The target is an EthD domain-containing protein from Ceratocystidaceae, possibly represented here by a single domain.

Target sequence: MSGTGTFSVSFTYVNDPKASFDLDYYLKTHMPLVESKWKEFGLLGYKVVQYDTSDPDNQPPLRVVCISTWKDEASWKNAFAQSCTAAILDDVPNFSSIPVKPYTGIFY

Starting minibinder sequence: SIERLAKAVVYMFDDEETAEVGKPFVLSQIKNMSAEEAAEFVREFLRAGEDKKDSPYFQSVIRSLKEQLLEKQEEEEKNQ

A model of the two together, with the target as the first chain:
């Protein structure tokens, strides 16, 4: 699926020690919702990374990232602008006290 | 809810890259709202972004949202 040049969007959640993140809800409820809304607009797949926060002396800046793959950048921009995206964003407080921030990239 | 949506998206206006996709989204949402709903969104968005008042990206989207709200209010007033 992903190769050199494949468009990617990383949905990031910062590692705030006062914040909560319910990974089980994210995987079982939120991501299926995301797929149901965005698959028709070019979402090809995703993988979720949970970073190791167990070492107080080596804290990563991010707690969780969803690394998604898309048909192209135009498809991603179009999907985010769709009215259905409101449902995705409205679901975030159900699993995270951390706001989500999407960042684009290219796979190499 | 309008409050949850405003709070969920306000953080996209901390930097240029995320604001580039966030601005079209919020303007698209407010277009589909009534004037009352749009006023609530703008109010909640301003409240959620109080700590972002110095961000040029936040100020840019606020300016656009307020313009769109005013147009929506005038249109509803003319149609009554």
């Amino acid at each position: 699926m992903s190769g050199t040049g494949t468009f990617s969007v990383s949905f990031t959640y910062v590692n705030d020690p006062k914040a909560s993140f319910d990974l089980d809800y994210y995987l079982k409820t939120h991501m299926p919702l995301v797929e149901s809304k965005w698959k028709e607009f070019g979402l090809l797949g995703y993988k979720v990374v949970q970073y190791d926060t167990s070492d107080p002396d080596n804290q990563p800046p991010l707690r969780v990232v969803c690394i998604s793959t898309w048909k192209d950048e135009a498809s991603w921009k179009n999907a985010f602008a769709q009215s259905c995206t409101a449902a995705i964003l409205d679901d975030v407080p159900n699993f995270s006290s951390i706001p989500v921030k999407p960042y684009t990239g290219i796979f190499y | 809810s309008i409050e949850r949506l405003a709070k969920a998206v306000v953080y996209m206006f901390d930097d240029e890259e995320t604001a580039e996709v966030g601005k079209p989204f919020v303007l698209s949402q407010i277009k589909n709202m009534s004037a009352e709903e749009a006023a609530e969104f703008v109010r909640e968005f301003l409240r959620a972004g109080e700590d972002k008042k110095d961000s040029p990206y936040f100020q840019s989207v606020i300016r656009s949202l307020k313009e769109q709200l005013l147009e929506k209010q005038e249109e509803e007033e003319k149609n009554q």

All structures and outcomes below are computed, and none comes from a binding measurement.

## Trial 1: L5I and S64A

Binder Leu5, in helix 1, rests against target Ala86 and Leu89, while Ser64, in helix 4, makes no lasting target contact. The predicted effect is an improvement, and this variant becomes the parent. Ile5 meets target Ala86 and Asp90, and Ala64 stays off the interface. Isoleucine may fit the target helix better, or alanine may stabilize the binder's own helix, but the two cannot be separated.

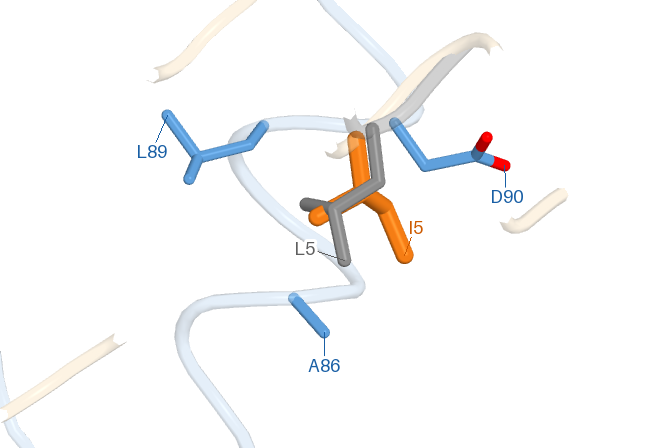
L5I beside target Ala86, Leu89 and Asp90, with the old side chain gray, the new one orange and target residues blue. Throughout, dashed lines are the polar contacts of just the one model drawn; some don't hold up in repeat predictions, and the text doesn't count them.

## Trial 2: R4F and I5V

In helix 1, binder Arg4 forms a salt bridge with target Asp90, hydrogen-bonds to its backbone and to Asn94, and lies against Pro93. Ile5 touches target Ala86 and Asp90. These mutations presumably make the binder far inferior to the parent. No reliable bound arrangement emerges. Phenylalanine cannot supply arginine's hydrogen bonds, a plausible cause, although the shorter valine may contribute.

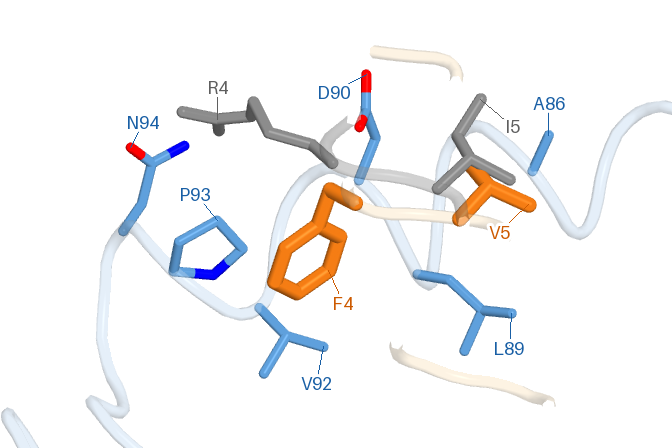
R4F and I5V with target Ala86, Leu89, Asp90, Pro93 and Asn94.

## Trial 3: F25L and L70K

Binder Phe25, in helix 2, covers target Phe80, Thr85, Ala86 and Leu89. Leu70, in helix 4, is off the interface. With both mutations, the complex is expected to be much less stable, and the binder's placement becomes uncertain. Leucine may be too small for this largely nonpolar patch, though L70K could also disturb the binder's fold.

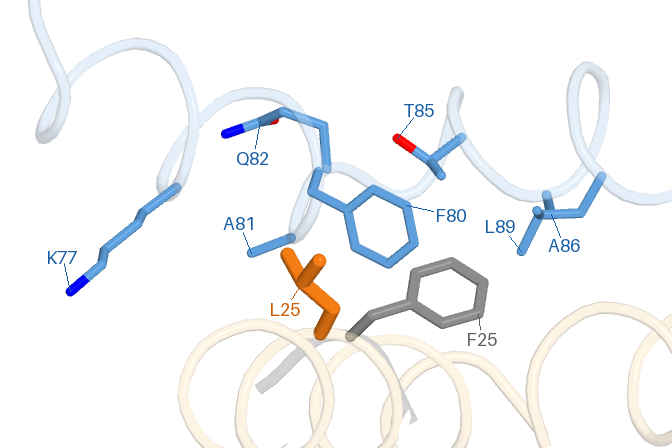
F25L laid onto the parent's pose, near target Phe80, Thr85, Ala86 and Leu89.

## Trial 4: M12Y

Binder Met12, in helix 1, contacts target Phe80. The bottom line is predicted binding essentially unaffected, so the parent stays. Tyr12 reaches target Trp76 and Pro102 as well as Phe80. The site seems to accommodate an aromatic ring, but the wider contact brings no evident benefit.

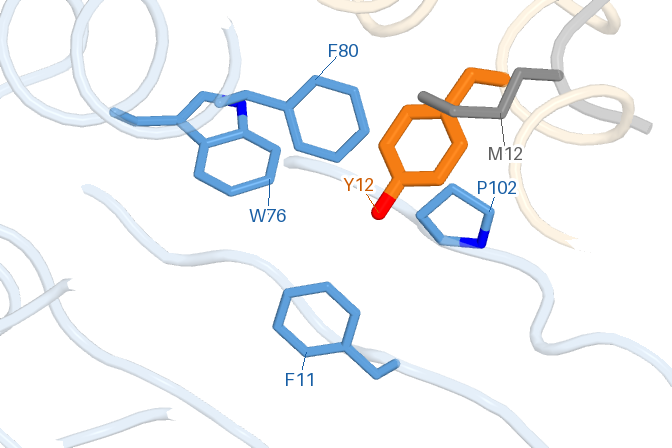
M12Y among target Phe11, Trp76, Phe80 and Pro102.

## Trial 5: F25A

This mutation replaces only binder Phe25, the ring spanning target Phe80, Thr85, Ala86 and Leu89. With F25A in place, the binder appears in the model to underperform the parent badly. Ala25 retains just the Phe80 contact. A methyl group probably leaves most of the patch uncovered, which points to the ring as a hydrophobic anchor.

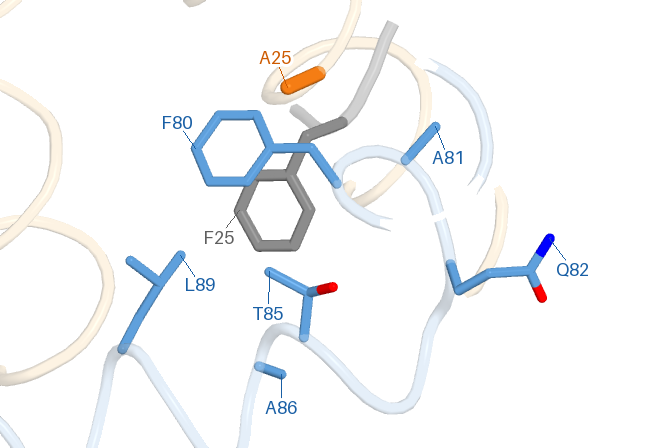
F25A with target Phe80, Thr85, Ala86 and Leu89.

## Trial 6: A8V

Binder Ala8, in helix 1, touches target Leu89. Modelling indicates a probable improvement, and A8V is carried forward. Val8 keeps Leu89 and adds target Val92 and Pro93, so its extra methyl groups likely fill spare nonpolar space. Binder Met12 also gains target Leu89 and Val100, and binder Phe13 gains target Phe80.

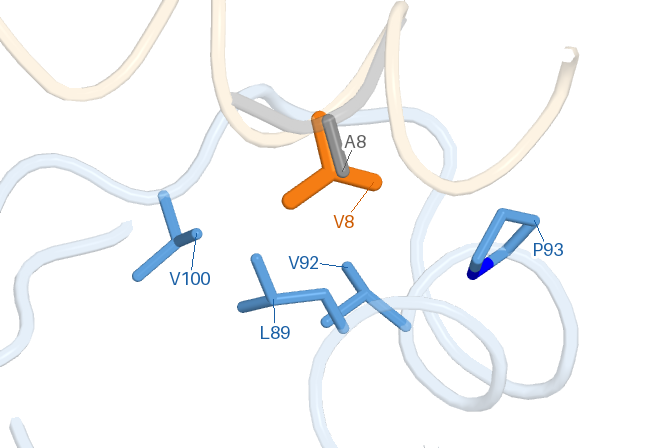
A8V with target Leu89, Val92, Pro93 and Val100.

## Trial 7: I5M and Y11L

Binder Ile5 contacts target Ala86 and Asp90, and Tyr11, also in helix 1, makes a backbone hydrogen bond to target Lys101. The pair is predicted to leave the binder inferior to the parent. Met5 turns to target Leu89 and Leu11 to Pro99, while the contacts recently gained by binder Met12 and Phe13 disappear. Helix 1 may sit less snugly, through either mutation.

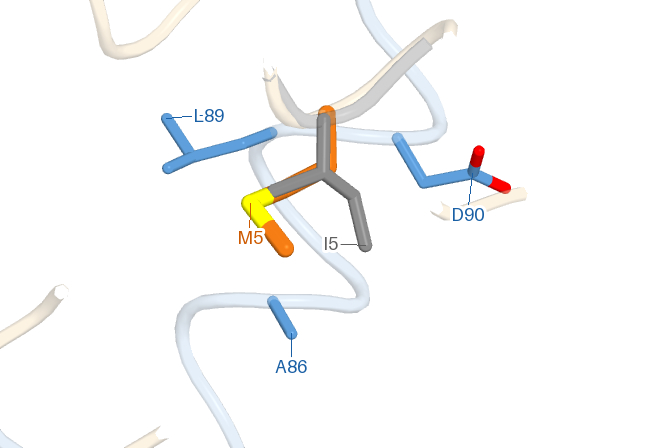
I5M beside target Ala86, Leu89 and Asp90.

## Trial 8: R4K

Binder Arg4 holds its polar links to target Asp90 and Asn94 and touches Pro93. If the binder acquires R4K, the complex is expected to be about as stable as before, and the parent is retained. Lys4 lies against Asp90 and Pro93 without those links. They may be dispensable, or offset by new bonds from binder Asp15 and Glu17 to target Lys101 and Thr104, respectively.

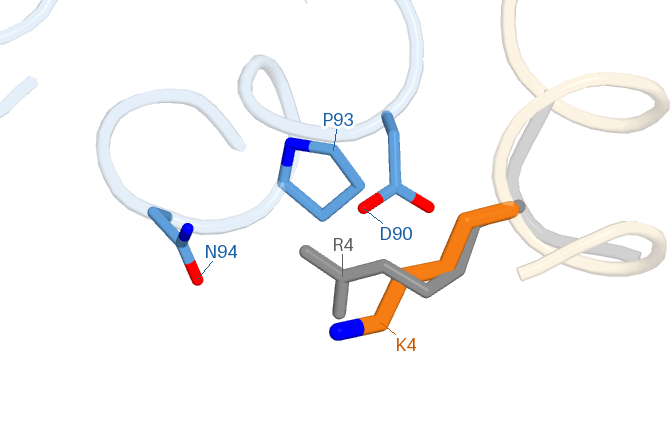
R4K with target Asp90, Pro93 and Asn94.

## Trial 9: P24A and S28N

In helix 2, binder Pro24 grazes target Ala81, and Ser28 only brushes Ala81 and Ser83. The net result is improved predicted binding, and both mutations enter the parent. Asn28 hydrogen-bonds to the Ala81 backbone, binder Phe25 also reaches Ala81, and Ala24 remains marginal. The longer polar side chain may help, as may removing a proline from a helix. Binder Glu17 comes close to the like-charged target Glu73, but regains a hydrogen bond to Thr104.

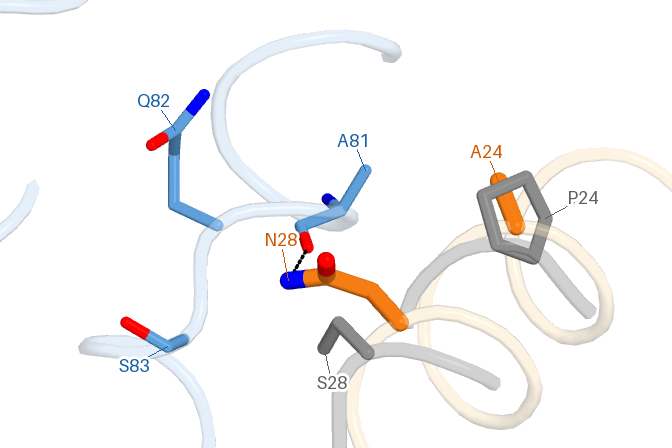
S28N and P24A near target Ala81, Gln82 and Ser83.

## Trial 10: Y11D and F13V

Binder Tyr11 now rests on target Pro99, and Phe13, in the following loop, has no persistent target contact. With these mutations, the binder is predicted to outbind the parent, and replaces it. Asp11 still touches Pro99, Val13 makes no contact, and binder Ile5 and Val9 lose some nonpolar packing. The contacts do not explain the gain.

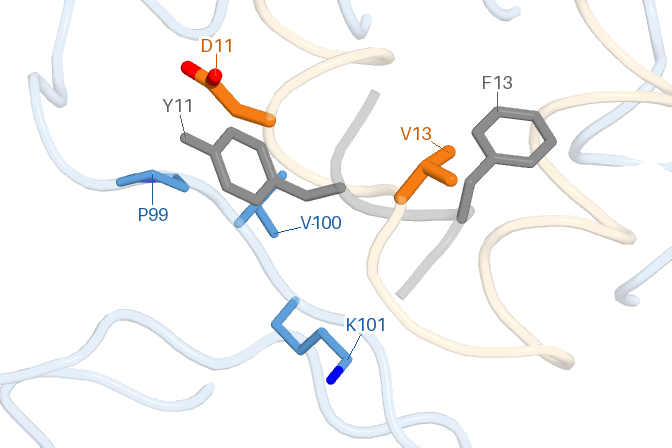
Y11D and F13V near target Pro99, Val100 and Lys101.

## Trial 11: G22Q and L70K

Binder Gly22, in helix 2, just skims target Phe80, and Leu70 is away from the target. The prediction is a severe impairment. Gln22 presses against Phe80, while binder Thr18 loses target Pro102 and binder Glu20 loses its salt bridge to target Lys77. Helix 2 may shift, but this trial cannot apportion the effect between the mutations.

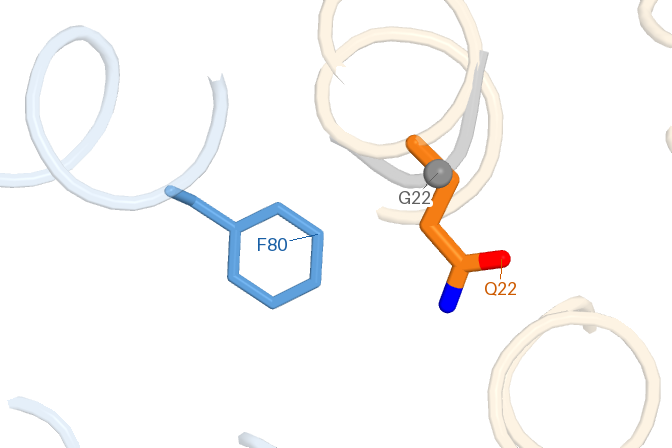
G22Q beside target Phe80.

## Trial 12: G22Q

Here binder Gly22, at the edge of target Phe80, is replaced alone. G22Q presumably makes the binder far inferior to the parent. Gln22 again meets Phe80, and the same Thr18 and Glu20 contacts vanish. This mutation therefore suffices for the predicted loss, perhaps because the parent's packing leaves little room for a side chain there.

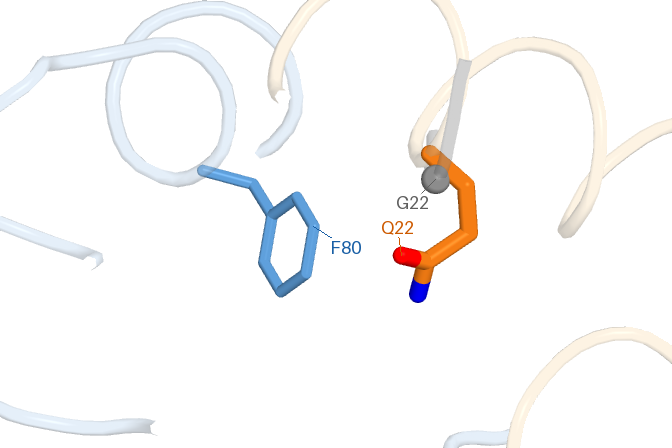
G22Q as a single mutation, with target Phe80.

## Trial 13: G22Q and E44S

Replacement of binder Gly22, next to target Phe80, is paired with a change at Glu44, a helix 3 residue outside the interface. The complex is expected to be much less stable. Gln22 behaves as before, binder Glu17 also loses its hydrogen bond to target Thr104, and Ser44 offers no apparent compensation.

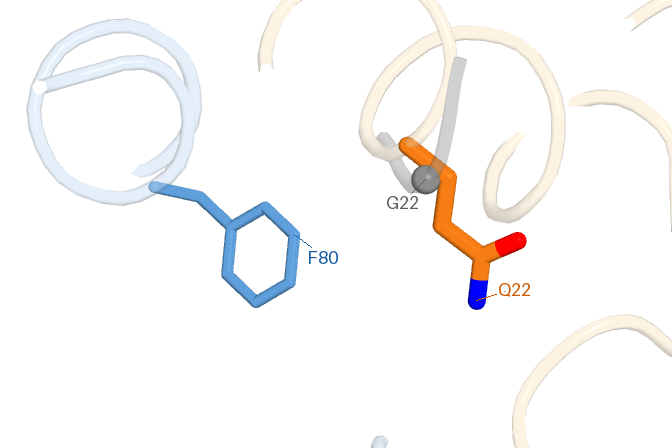
G22Q in the E44S variant, with target Phe80.

## Trial 14: G22Q and K66E

The same mutation beside target Phe80 accompanies a charge reversal at binder Lys66, which lies in helix 4 without steady target contact. The upshot is far poorer predicted binding. Gln22 touches Phe80 and Glu66 stays clear of the target, so the charge change probably leaves any crowding unrelieved.

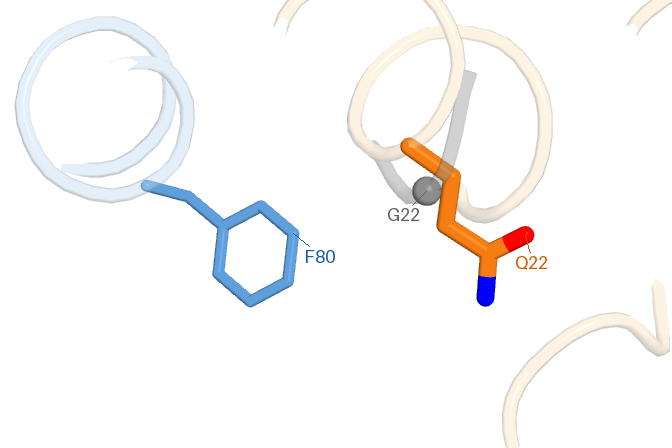
G22Q in the K66E variant, with target Phe80.

## Trial 15: V21L

Binder Val21, in helix 2, contacts target Phe80. With V21L in place, the modelled binder appears to match the parent, which is kept. Leu21 extends to target Trp76 and Lys77, but binder Glu20 loses its salt bridge to Lys77. The added packing and lost charge pairing may roughly cancel.

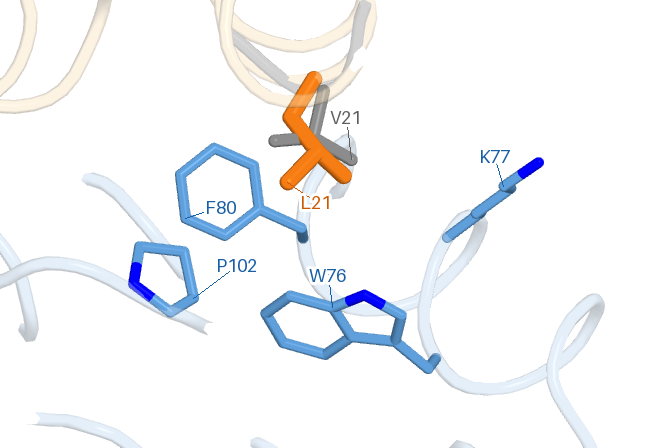
V21L among target Trp76, Lys77, Phe80 and Pro102.

## Trial 16: G22Q and L65A

Binder Gly22, bordering target Phe80, changes together with Leu65, a helix 4 residue off the interface. The prediction is a probable wash, and the parent stands. Gln22 meets Phe80 and the Thr18 and Glu20 contacts are lost just as with G22Q alone, so these changes cannot by themselves explain the earlier penalty. L65A evidently offsets it, perhaps by freeing space within the binder, although Ala65 makes no target contact.

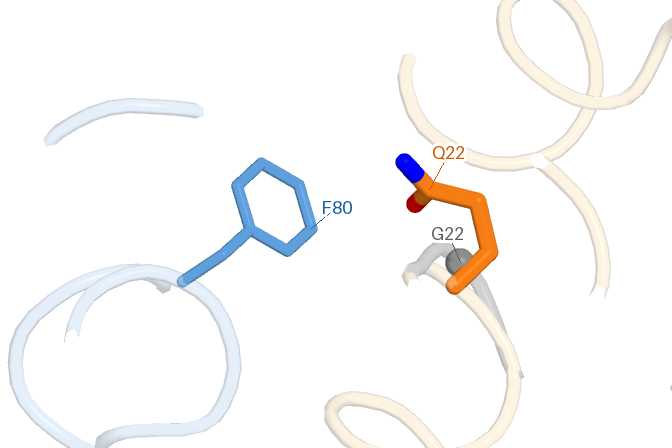
G22Q in the L65A variant, with target Phe80.

## Trial 17: M12I

Binder Met12 now lies against target Phe80 and Pro102. M12I is predicted to make the binder inferior to the parent. Ile12 keeps both contacts, but binder Asp14 loses its salt bridge to target Lys101, while some packing is gained elsewhere. Since methionine and tyrosine are both tolerated, branching next to the backbone may be the difficulty.

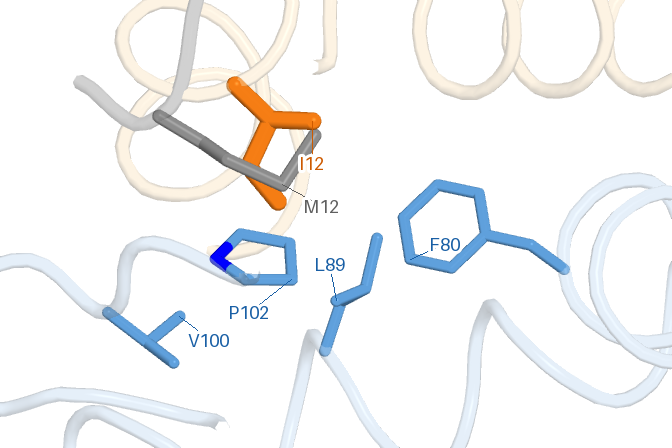
M12I with target Phe80, Leu89, Val100 and Pro102.

## Trial 18: G22Q and E76D

Binder Gly22, adjoining target Phe80, is replaced along with binder Glu76, which sits in helix 4 away from the target. The complex is expected to be much less stable. Gln22 repeats its familiar contact changes and Asp76 adds no contact. Unlike trimming Leu65, shortening this acid presumably creates no useful space.

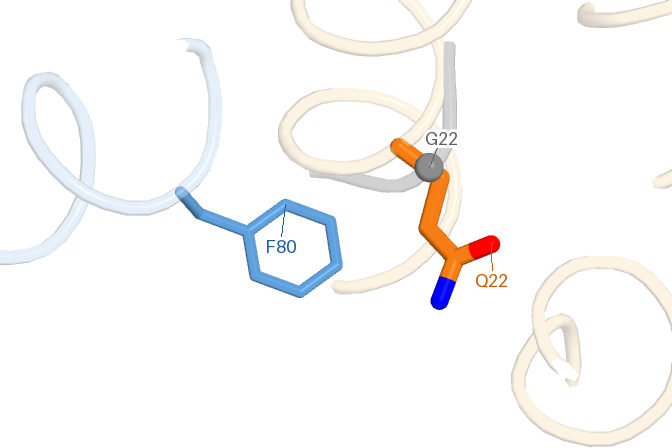
G22Q in the E76D variant, with target Phe80.

## Trial 19: R4N

Binder Arg4 engages target Asp90, Pro93 and Asn94. On balance, predicted binding is unaffected, and the parent stays. Asn4 hydrogen-bonds to the side chain and backbone of Asp90 and touches Pro93. A neutral polar residue appears adequate, so the salt bridge is probably not essential.

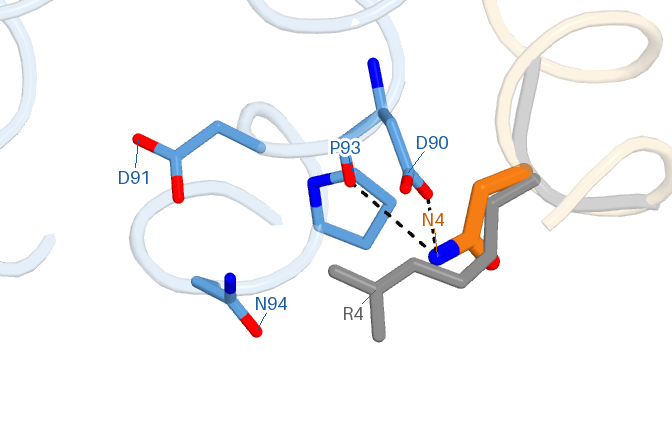
R4N with target Asp90, Asp91, Pro93 and Asn94.

## The final design

The best design comes from trial 10 and carries L5I, A8V, Y11D, F13V, P24A, S28N and S64A. It is predicted to bind far better than the starting design, with a confidently modelled interface.

Final sequence: SIERIAKVVVDMVDDEETAEVGKAFVLNQIKNMSAEEAAEFVREFLRAGEDKKDSPYFQSVIRALKEQLLEKQEEEEKNQ

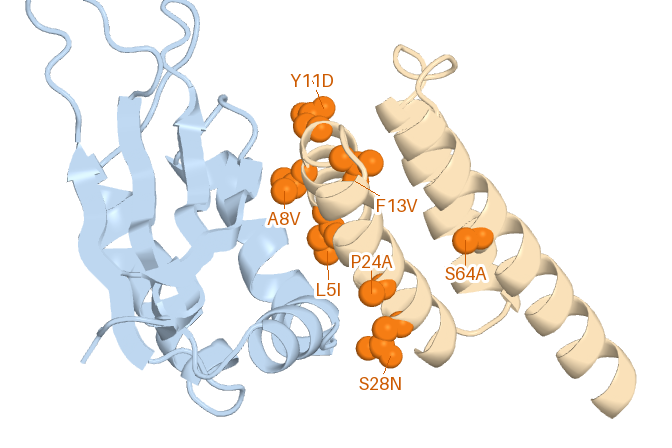
The final complex, with the target pale blue, the binder pale orange and side chains that differ from the start as orange spheres.

## What the predictions favor

The predictions favor nonpolar coverage of the target surface around Phe80 and Leu89 by binder helices 1 and 2. Binder position 25 needs a large hydrophobic group, with phenylalanine the best tried. Valine improves on alanine at position 8, reaching target Val92 and Pro93. Position 12 accepts methionine or tyrosine, and position 21 valine or leucine.

Polar contacts line the rim. Binder position 4 accepts arginine, lysine or asparagine opposite target Asp90. Binder Asp14 and Glu20 pair with target Lys101 and Lys77, respectively, and binder Asn28 bonds to the backbone of target Ala81. Asn28, Ile5 and Asp11 each arrived with a second mutation, so their individual value is uncertain.

The predictions disfavor shrinking binder Phe25, placing isoleucine at position 12, and combining R4F with I5V or I5M with Y11L. Position 22 is best left as glycine, since glutamine is tolerated only alongside L65A and brings no gain even then.